# Fitting a nanobody to outer membrane protein P6

The site on this outer membrane protein P6, from a mine drainage metagenome, poses a problem of mixed chemistry. Nonpolar side chains from a helix and a neighbouring strand lie among arginines, polar loops and exposed backbone. A binder has to cover the greasy surface while leaving the polar groups either solvated or supplied with new partners.

The target sequence is: MVDNPGARVTLQGNTDPRGSREYNLGLGERRANSVEQAMEALGANADQFTVVSYGKERPVCNEMTEACWAKDRRVDIVYTKTE

The starting nanobody is: QVQLVETGGGLVQAGGSLRLSCAASGSTSDIGLMGWFRQAPGKEREFVATILLRFGITYYADSVKGRFTISRDNGKNMVYLQMHSLKPEDTAIYYCAALDVALEDVDEAIAYWGQGTQVTVSS

The two are predicted to dock like this:
Amino acid sequence: MVDNPGARVTLQGNTDPRGSREYNLGLGERRANSVEQAMEALGANADQFTVVSYGKERPVCNEMTEACWAKDRRVDIVYTKTE
Amino acid sequence: QVQLVETGGGLVQAGGSLRLSCAASGSTSDIGLMGWFRQAPGKEREFVATILLRFGITYYADSVKGRFTISRDNGKNMVYLQMHSLKPEDTAIYYCAALDVALEDVDEAIAYWGQGTQVTVSS
């Protein structure tokens, strides 16, 4: 159980830039949902999670290389206070 | 590609304390959470405690709340389970688990498990 019921853990799905924006929004959501389900199976409380997808719109690396694209194939777990 | 090794198990009298450690090695840079589970003979594995590594947010099973504390090393490769006020019902093999949140070649997160460490609480 979390110590602050007004806070949320946000799972932010991200993709590399290959493919359409619409395709990558869906892929990011699938990735974030997969992580959420695994976290719940490992005991994290589902009522405290928010899933969002940024698709390819929030890159952390902009070079056109595999090493750079791998950094964007991720789910970010962030703590967000909702009040 | 993640290996988890539990240590710190042993025999202890009821009311006693133990501290379990789990070391993660291999491709650990994208581990998002780690946790502890336990399995007594003839029972299903049950959740004990989990910690989100980035922010230190913790979750506990009701049966251990107030007695057990999960914590992490600053390096994000070690987690600990500090157990106090142990009861015979806590006797089990304790497993460390880790969740990899990098989704390189698959769209599903991958969980890794250690081999377990025995905790025996005598009355």

All structures and binding effects here are computed, not measured. Residues are numbered sequentially along each chain, without an antibody numbering scheme. Each candidate is made from the best design so far, the reference, and compared with it.

## 1. L52->W

Against the target, the L52->W form is predicted to perform worse than the reference. In the binder's CDR2, L52 rests against target V9 and M39. With tryptophan there, the model finds no reliable binding arrangement, so there are no new contacts to read. The indole may simply be too bulky for the space.

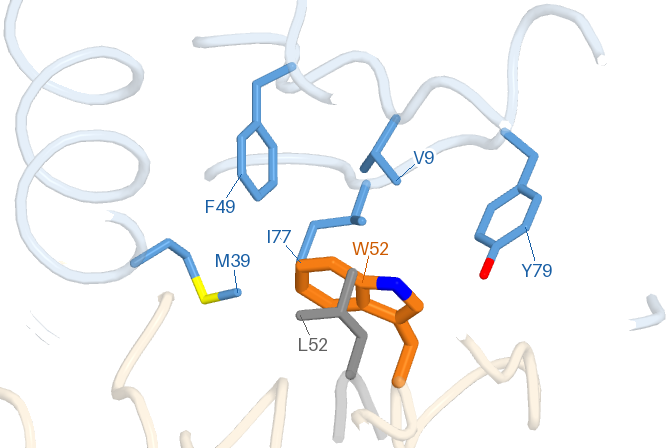
The L52->W swap, with the old side chain in gray, the new one in orange, and target V9, M39, F49, I77 and Y79 in blue. Only one of the repeated predictions is pictured each time, with dashes for its possible hydrogen bonds; the discussion ignores those that don't recur across predictions.

## 2. T50->V

From what the model says, T50->V likely diminishes binding. The hydroxyl of T50, in CDR2, hydrogen-bonds to the backbone of target L42. Valine has nearly the same shape but puts a methyl in the hydroxyl's place, and the candidate cannot be placed with confidence. Loss of that hydrogen bond is the natural suspect.

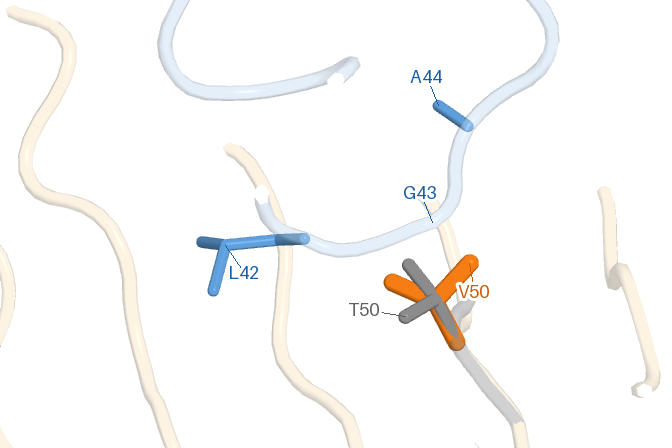
T50->V laid onto the earlier design's pose, beside target L42, G43 and A44.

## 3. L99->Y

The swap is L99->Y, and the predicted hold on the target is looser. In CDR3, L99 lies against A38, M39 and L42, a nonpolar stretch of the target helix. The tyrosine version has no dependable pose, but a larger, rigid ring with a polar tip is plausibly an awkward fit there.

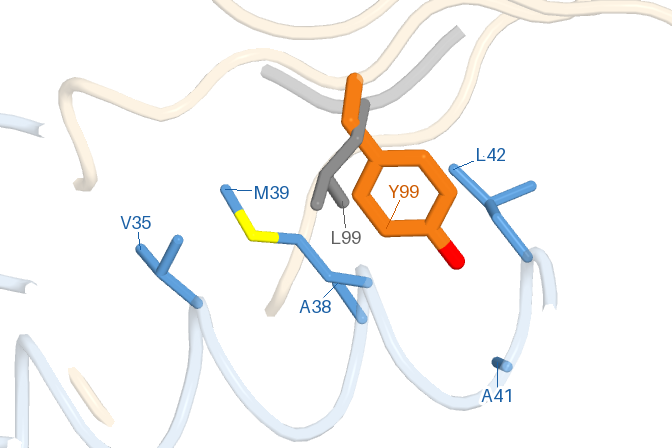
L99->Y with target V35, A38, M39, A41 and L42.

## 4. Y59->V

Carrying Y59->V, the modelled complex appears less stable than the reference. The Y59 ring in CDR2 touches target loop residues M1, V2 and A44. A short, branched valine probably cannot span them, though its placement is too uncertain to check.

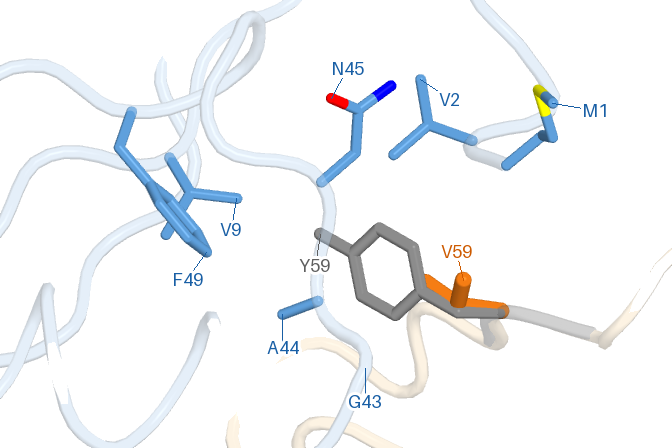
Y59->V overlaid on the earlier design's pose, with target residues including M1, V2 and A44.

## 5. L33->T

For L33->T, the computed verdict is an impaired binder. In CDR1, L33 meets target M39 and L42, and the binder's framework residues F37, F47 and W113 also gather around L42. Threonine would shorten the reach and bring a hydroxyl into this oily cluster. That explanation is an inference, since the model does not settle on a pose. The starting design remains the reference.

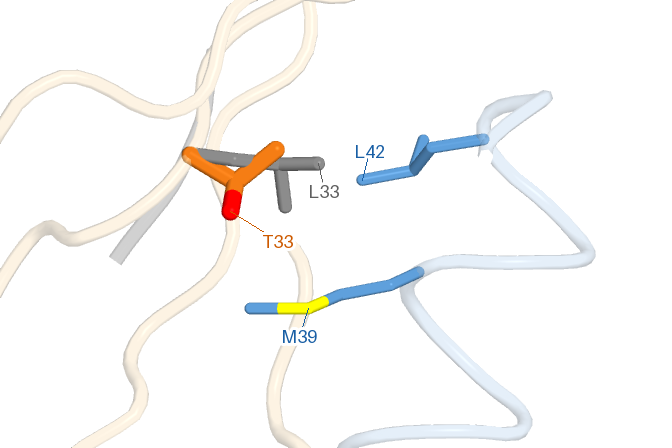
L33->T next to target M39 and L42.

## 6. F55->Y and Y59->W

Applied together to the reference, F55->Y and Y59->W are predicted to favor binding by a large margin. Y55 keeps the phenylalanine's contacts with target V78 and Y79, and its hydroxyl adds a hydrogen bond to the Y79 backbone. W59 leaves target M1 and V2, keeps A44, and spreads over D3, G43 and N45, hydrogen-bonding to the backbone of N45.

Nearby, binder L33 gains contact with target A44, and T50 with L42 and G43, while binder L52 loses M39 and L99 loses L42. Both new CDR2 rings combine packing with a bond to target backbone, which may explain the gain, although this candidate cannot divide the credit. Both swaps are carried forward.

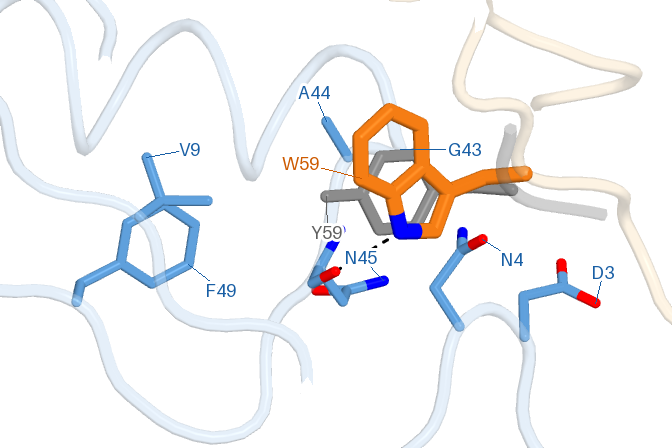
Y59->W among target residues including D3, G43, A44 and N45.

## 7. Y55->L and L103->E

The form with Y55->L and L103->E is predicted to perform on a par with the reference. L55 still covers target V78 and Y79 and adds V9. The hydroxyl's hydrogen bond is gone, but the leucine's own backbone bonds to Y79. In CDR3, L103 lies against target R31 and makes backbone hydrogen bonds to R31 and R73, whereas E103 only grazes those arginines despite its complementary charge.

Other contacts shift too: binder L52 trades target Y79 for V9 and M39, W59 gains a hydrogen bond to target Q48, and binder L33 and T50 lose A44. Gains and losses may cancel. Neither swap is kept.

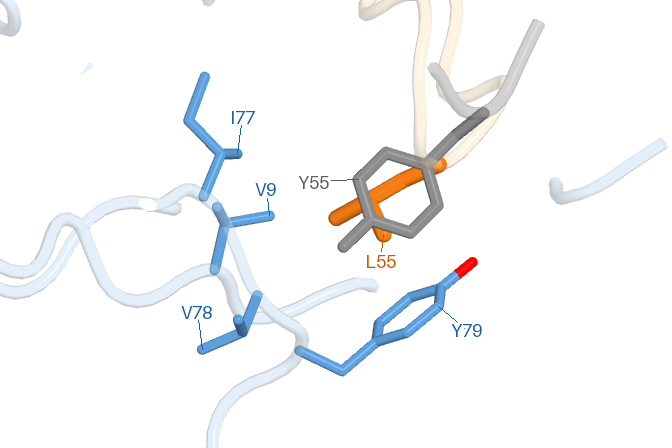
Y55->L with target V9, I77, V78 and Y79.

## 8. D107->E

According to the model, D107->E likely has no real effect on binding. D107 in CDR3 forms a salt bridge with target R30. Glutamate preserves it, and the longer chain also leans on target L27 and R30. The extra contact apparently adds little, and aspartate stays.

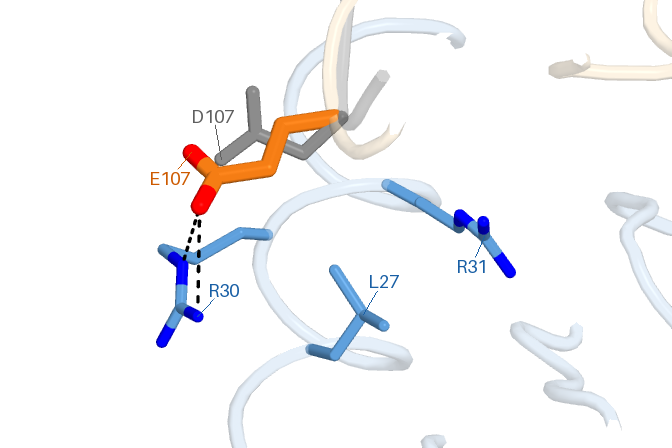
D107->E beside target L27, R30 and R31.

## 9. W59->L

With W59->L, the predicted hold on the target is far looser. The indole in the reference covers target D3 and the G43 to N45 loop, while the leucine candidate yields no trustworthy pose. Leucine is hydrophobic but has neither a broad, flat face nor a side-chain hydrogen-bond donor. Taken with the earlier valine, this suggests that greasiness alone is insufficient at position 59. W59 is retained.

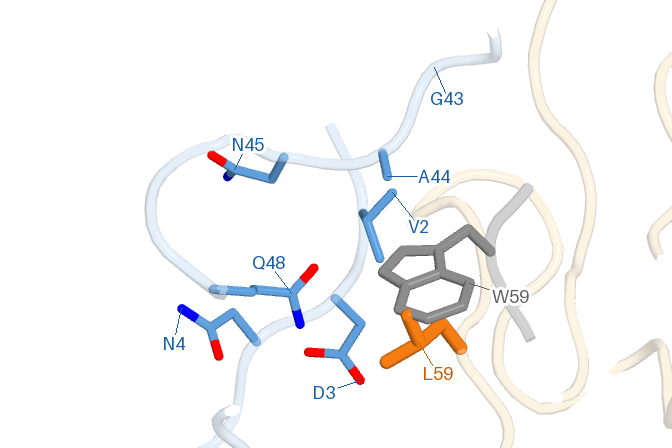
W59->L with target residues including D3, G43, A44 and N45.

## 10. L103->F

With L103->F in place, the computed complex appears more stable than the reference. Leucine's packing is confined to target R31. Phenylalanine keeps that contact and the backbone hydrogen bonds to R31 and R73, and extends to S34 and V35 on the target helix and V75 on the strand. Binder V106 also gains contact with target R30 and R31.

The ring probably fills the space between helix and strand more completely, which would also fit glutamate's weak engagement there. F103 joins the reference.

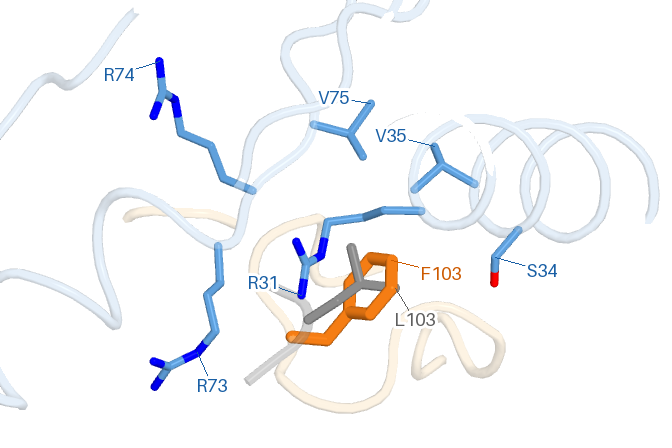
L103->F among target R31, S34, V35, R73, R74 and V75.

## 11. V106->S

The predicted verdict on V106->S is a greatly improved binder. V106 in CDR3 sits against target L27, R30 and R31. Serine gives up that packing and hydrogen-bonds to R31 through its backbone. Meanwhile, binder F103 exchanges its backbone bond to R31 for a further one to target R73, and now presses against R73 and R74.

No contact is attributed to the serine hydroxyl, so the benefit may be indirect: a smaller, unbranched residue could let the loop settle better against the target strand. S106 is carried forward.

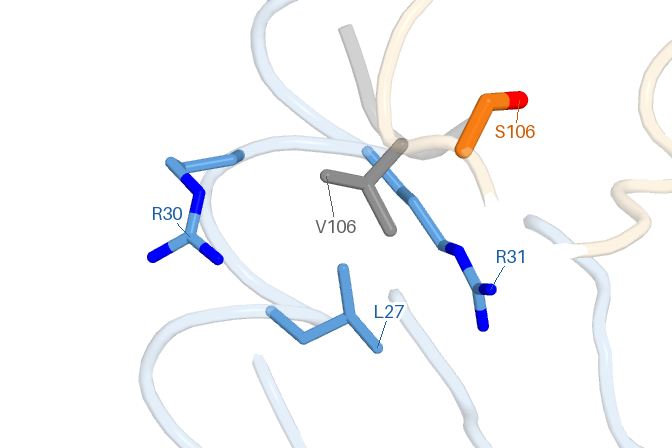
V106->S next to target L27, R30 and R31.

## 12. E104->Q

Applied to the reference, E104->Q is computed to be neutral for binding. E104 in CDR3 forms a salt bridge with target R73 but also lies near the like charge of target E66. Glutamine removes both the attraction and the repulsion while keeping the backbone hydrogen bonds to R31 and R73. The two electrostatic changes plausibly offset each other, and E104 stays.

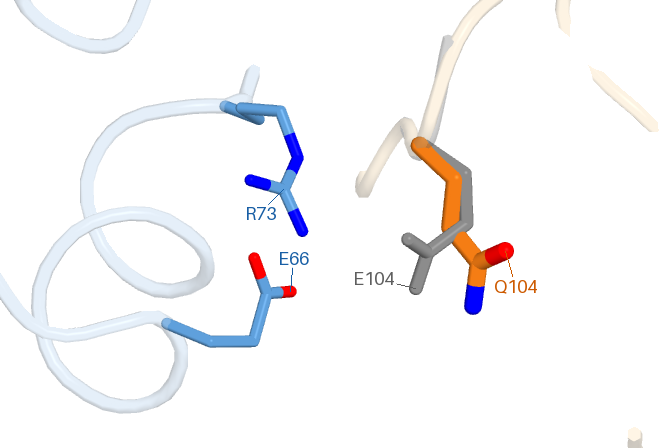
E104->Q with target E66 and R73.

## 13. D107->P

Against the target, the D107->P form is expected to do about as well as the reference. Proline loses the salt bridge to target R30 but still touches that residue and adds L27. Elsewhere, binder L52 picks up target Y79. Either the salt bridge is worth little, as is common for exposed ones, or the new packing compensates. The swap is not adopted.

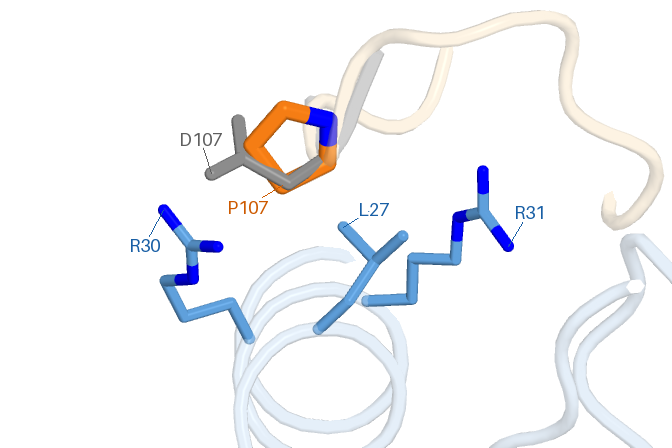
D107->P beside target L27, R30 and R31.

## 14. V101->L

The model suggests that V101->L likely leaves binding unchanged. V101 in CDR3 contacts target V35, V75 and I77, and its main chain hydrogen-bonds to that of V75. Leucine keeps this bond and the contacts with V35 and I77, but loses the packing against V75. The added carbon seems to buy nothing, so valine remains.

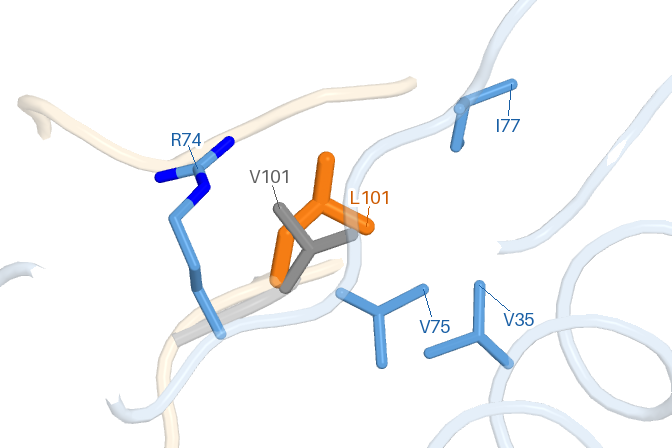
V101->L with target V35, R74, V75 and I77.

## 15. V101->T

After V101->T, the predicted hold is neither tighter nor looser. Threonine retains the main-chain bond to target V75 and the contact with I77, while packing against V35 and V75 drops out. Valine, leucine and threonine all share those retained interactions, which may matter more than the exact side chain. The reference is unchanged.

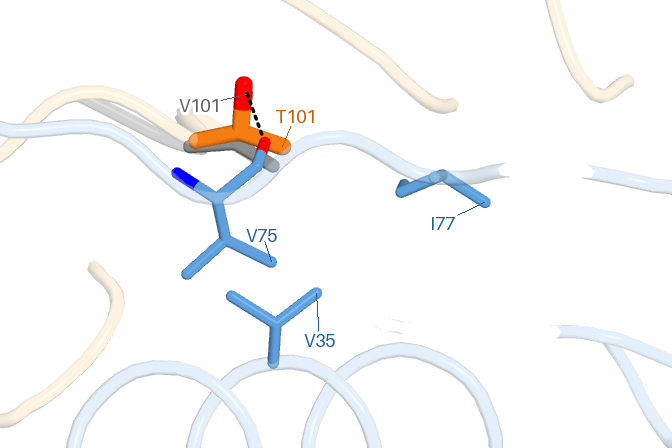
V101->T near target V35, V75 and I77.

## 16. W59->S and V101->I

Carrying W59->S and V101->I, the modelled complex appears far less stable than the reference. Where tryptophan covers target D3 and G43 to N45, serine merely brushes M1. Neighbouring contacts go as well: binder L33 loses target A44, F47 loses L42, and T50 loses its hydrogen bond to the L42 backbone.

I101 keeps the main-chain bond to target V75 and the contact with I77, much as the tolerated threonine does. That points to position 59 as the likelier cause, although the two swaps are not tested separately. Neither is kept.

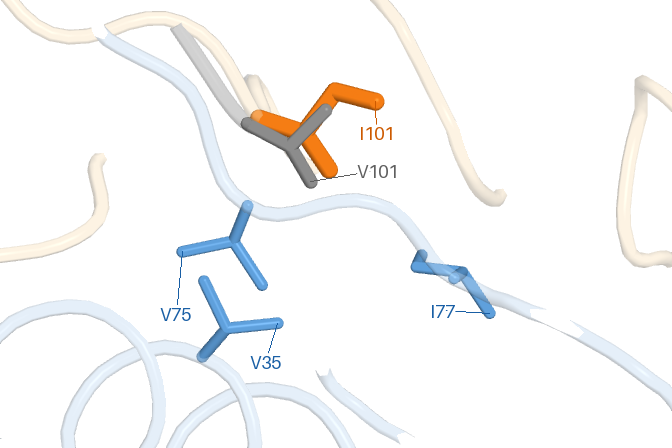
V101->I alongside target V35, V75 and I77.

## What this target wants from a binder

The best design overall is candidate 11, which carries F55->Y, Y59->W, L103->F and V106->S. It is predicted to bind far better than the starting nanobody, and its interface is modelled with confidence.

Its sequence is: QVQLVETGGGLVQAGGSLRLSCAASGSTSDIGLMGWFRQAPGKEREFVATILLRYGITWYADSVKGRFTISRDNGKNMVYLQMHSLKPEDTAIYYCAALDVAFEDSDEAIAYWGQGTQVTVSS

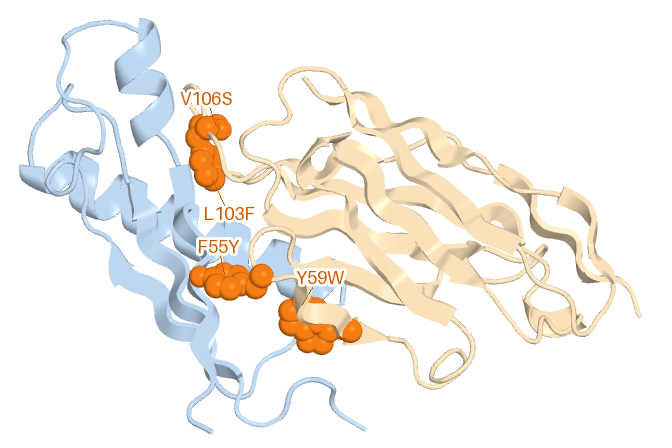
The whole final complex, with the target in pale blue, the binder in pale orange, and the side chains that differ from the start as orange spheres.

The predictions favor a nonpolar core over target A38, M39 and L42, supplied by binder L33, L99 and the framework aromatics F37, F47 and W113. Beside it, they favor CDR2 side chains that both pack and hydrogen-bond to target backbone: threonine at 50 and, most clearly, a large aromatic at 59, where the best design has tryptophan. Y55 follows the same pattern, but its separate contribution is unresolved.

In CDR3, the predictions favor phenylalanine at 103 to span the target helix and strand, and a small serine in place of valine at 106. Much of this loop's modelled grip comes through its backbone, which bonds to target R31, S34, R73 and V75. Binder positions 101, 104 and 107 tolerate the single swaps tried, and either CDR3 salt bridge can be removed on its own without a clear predicted cost.

The changes to avoid, on these predictions, are a smaller, nonaromatic residue at 59, loss of the hydroxyl at 50, a short polar side chain at 33, and bulky rings in place of the leucines at 52 and 99.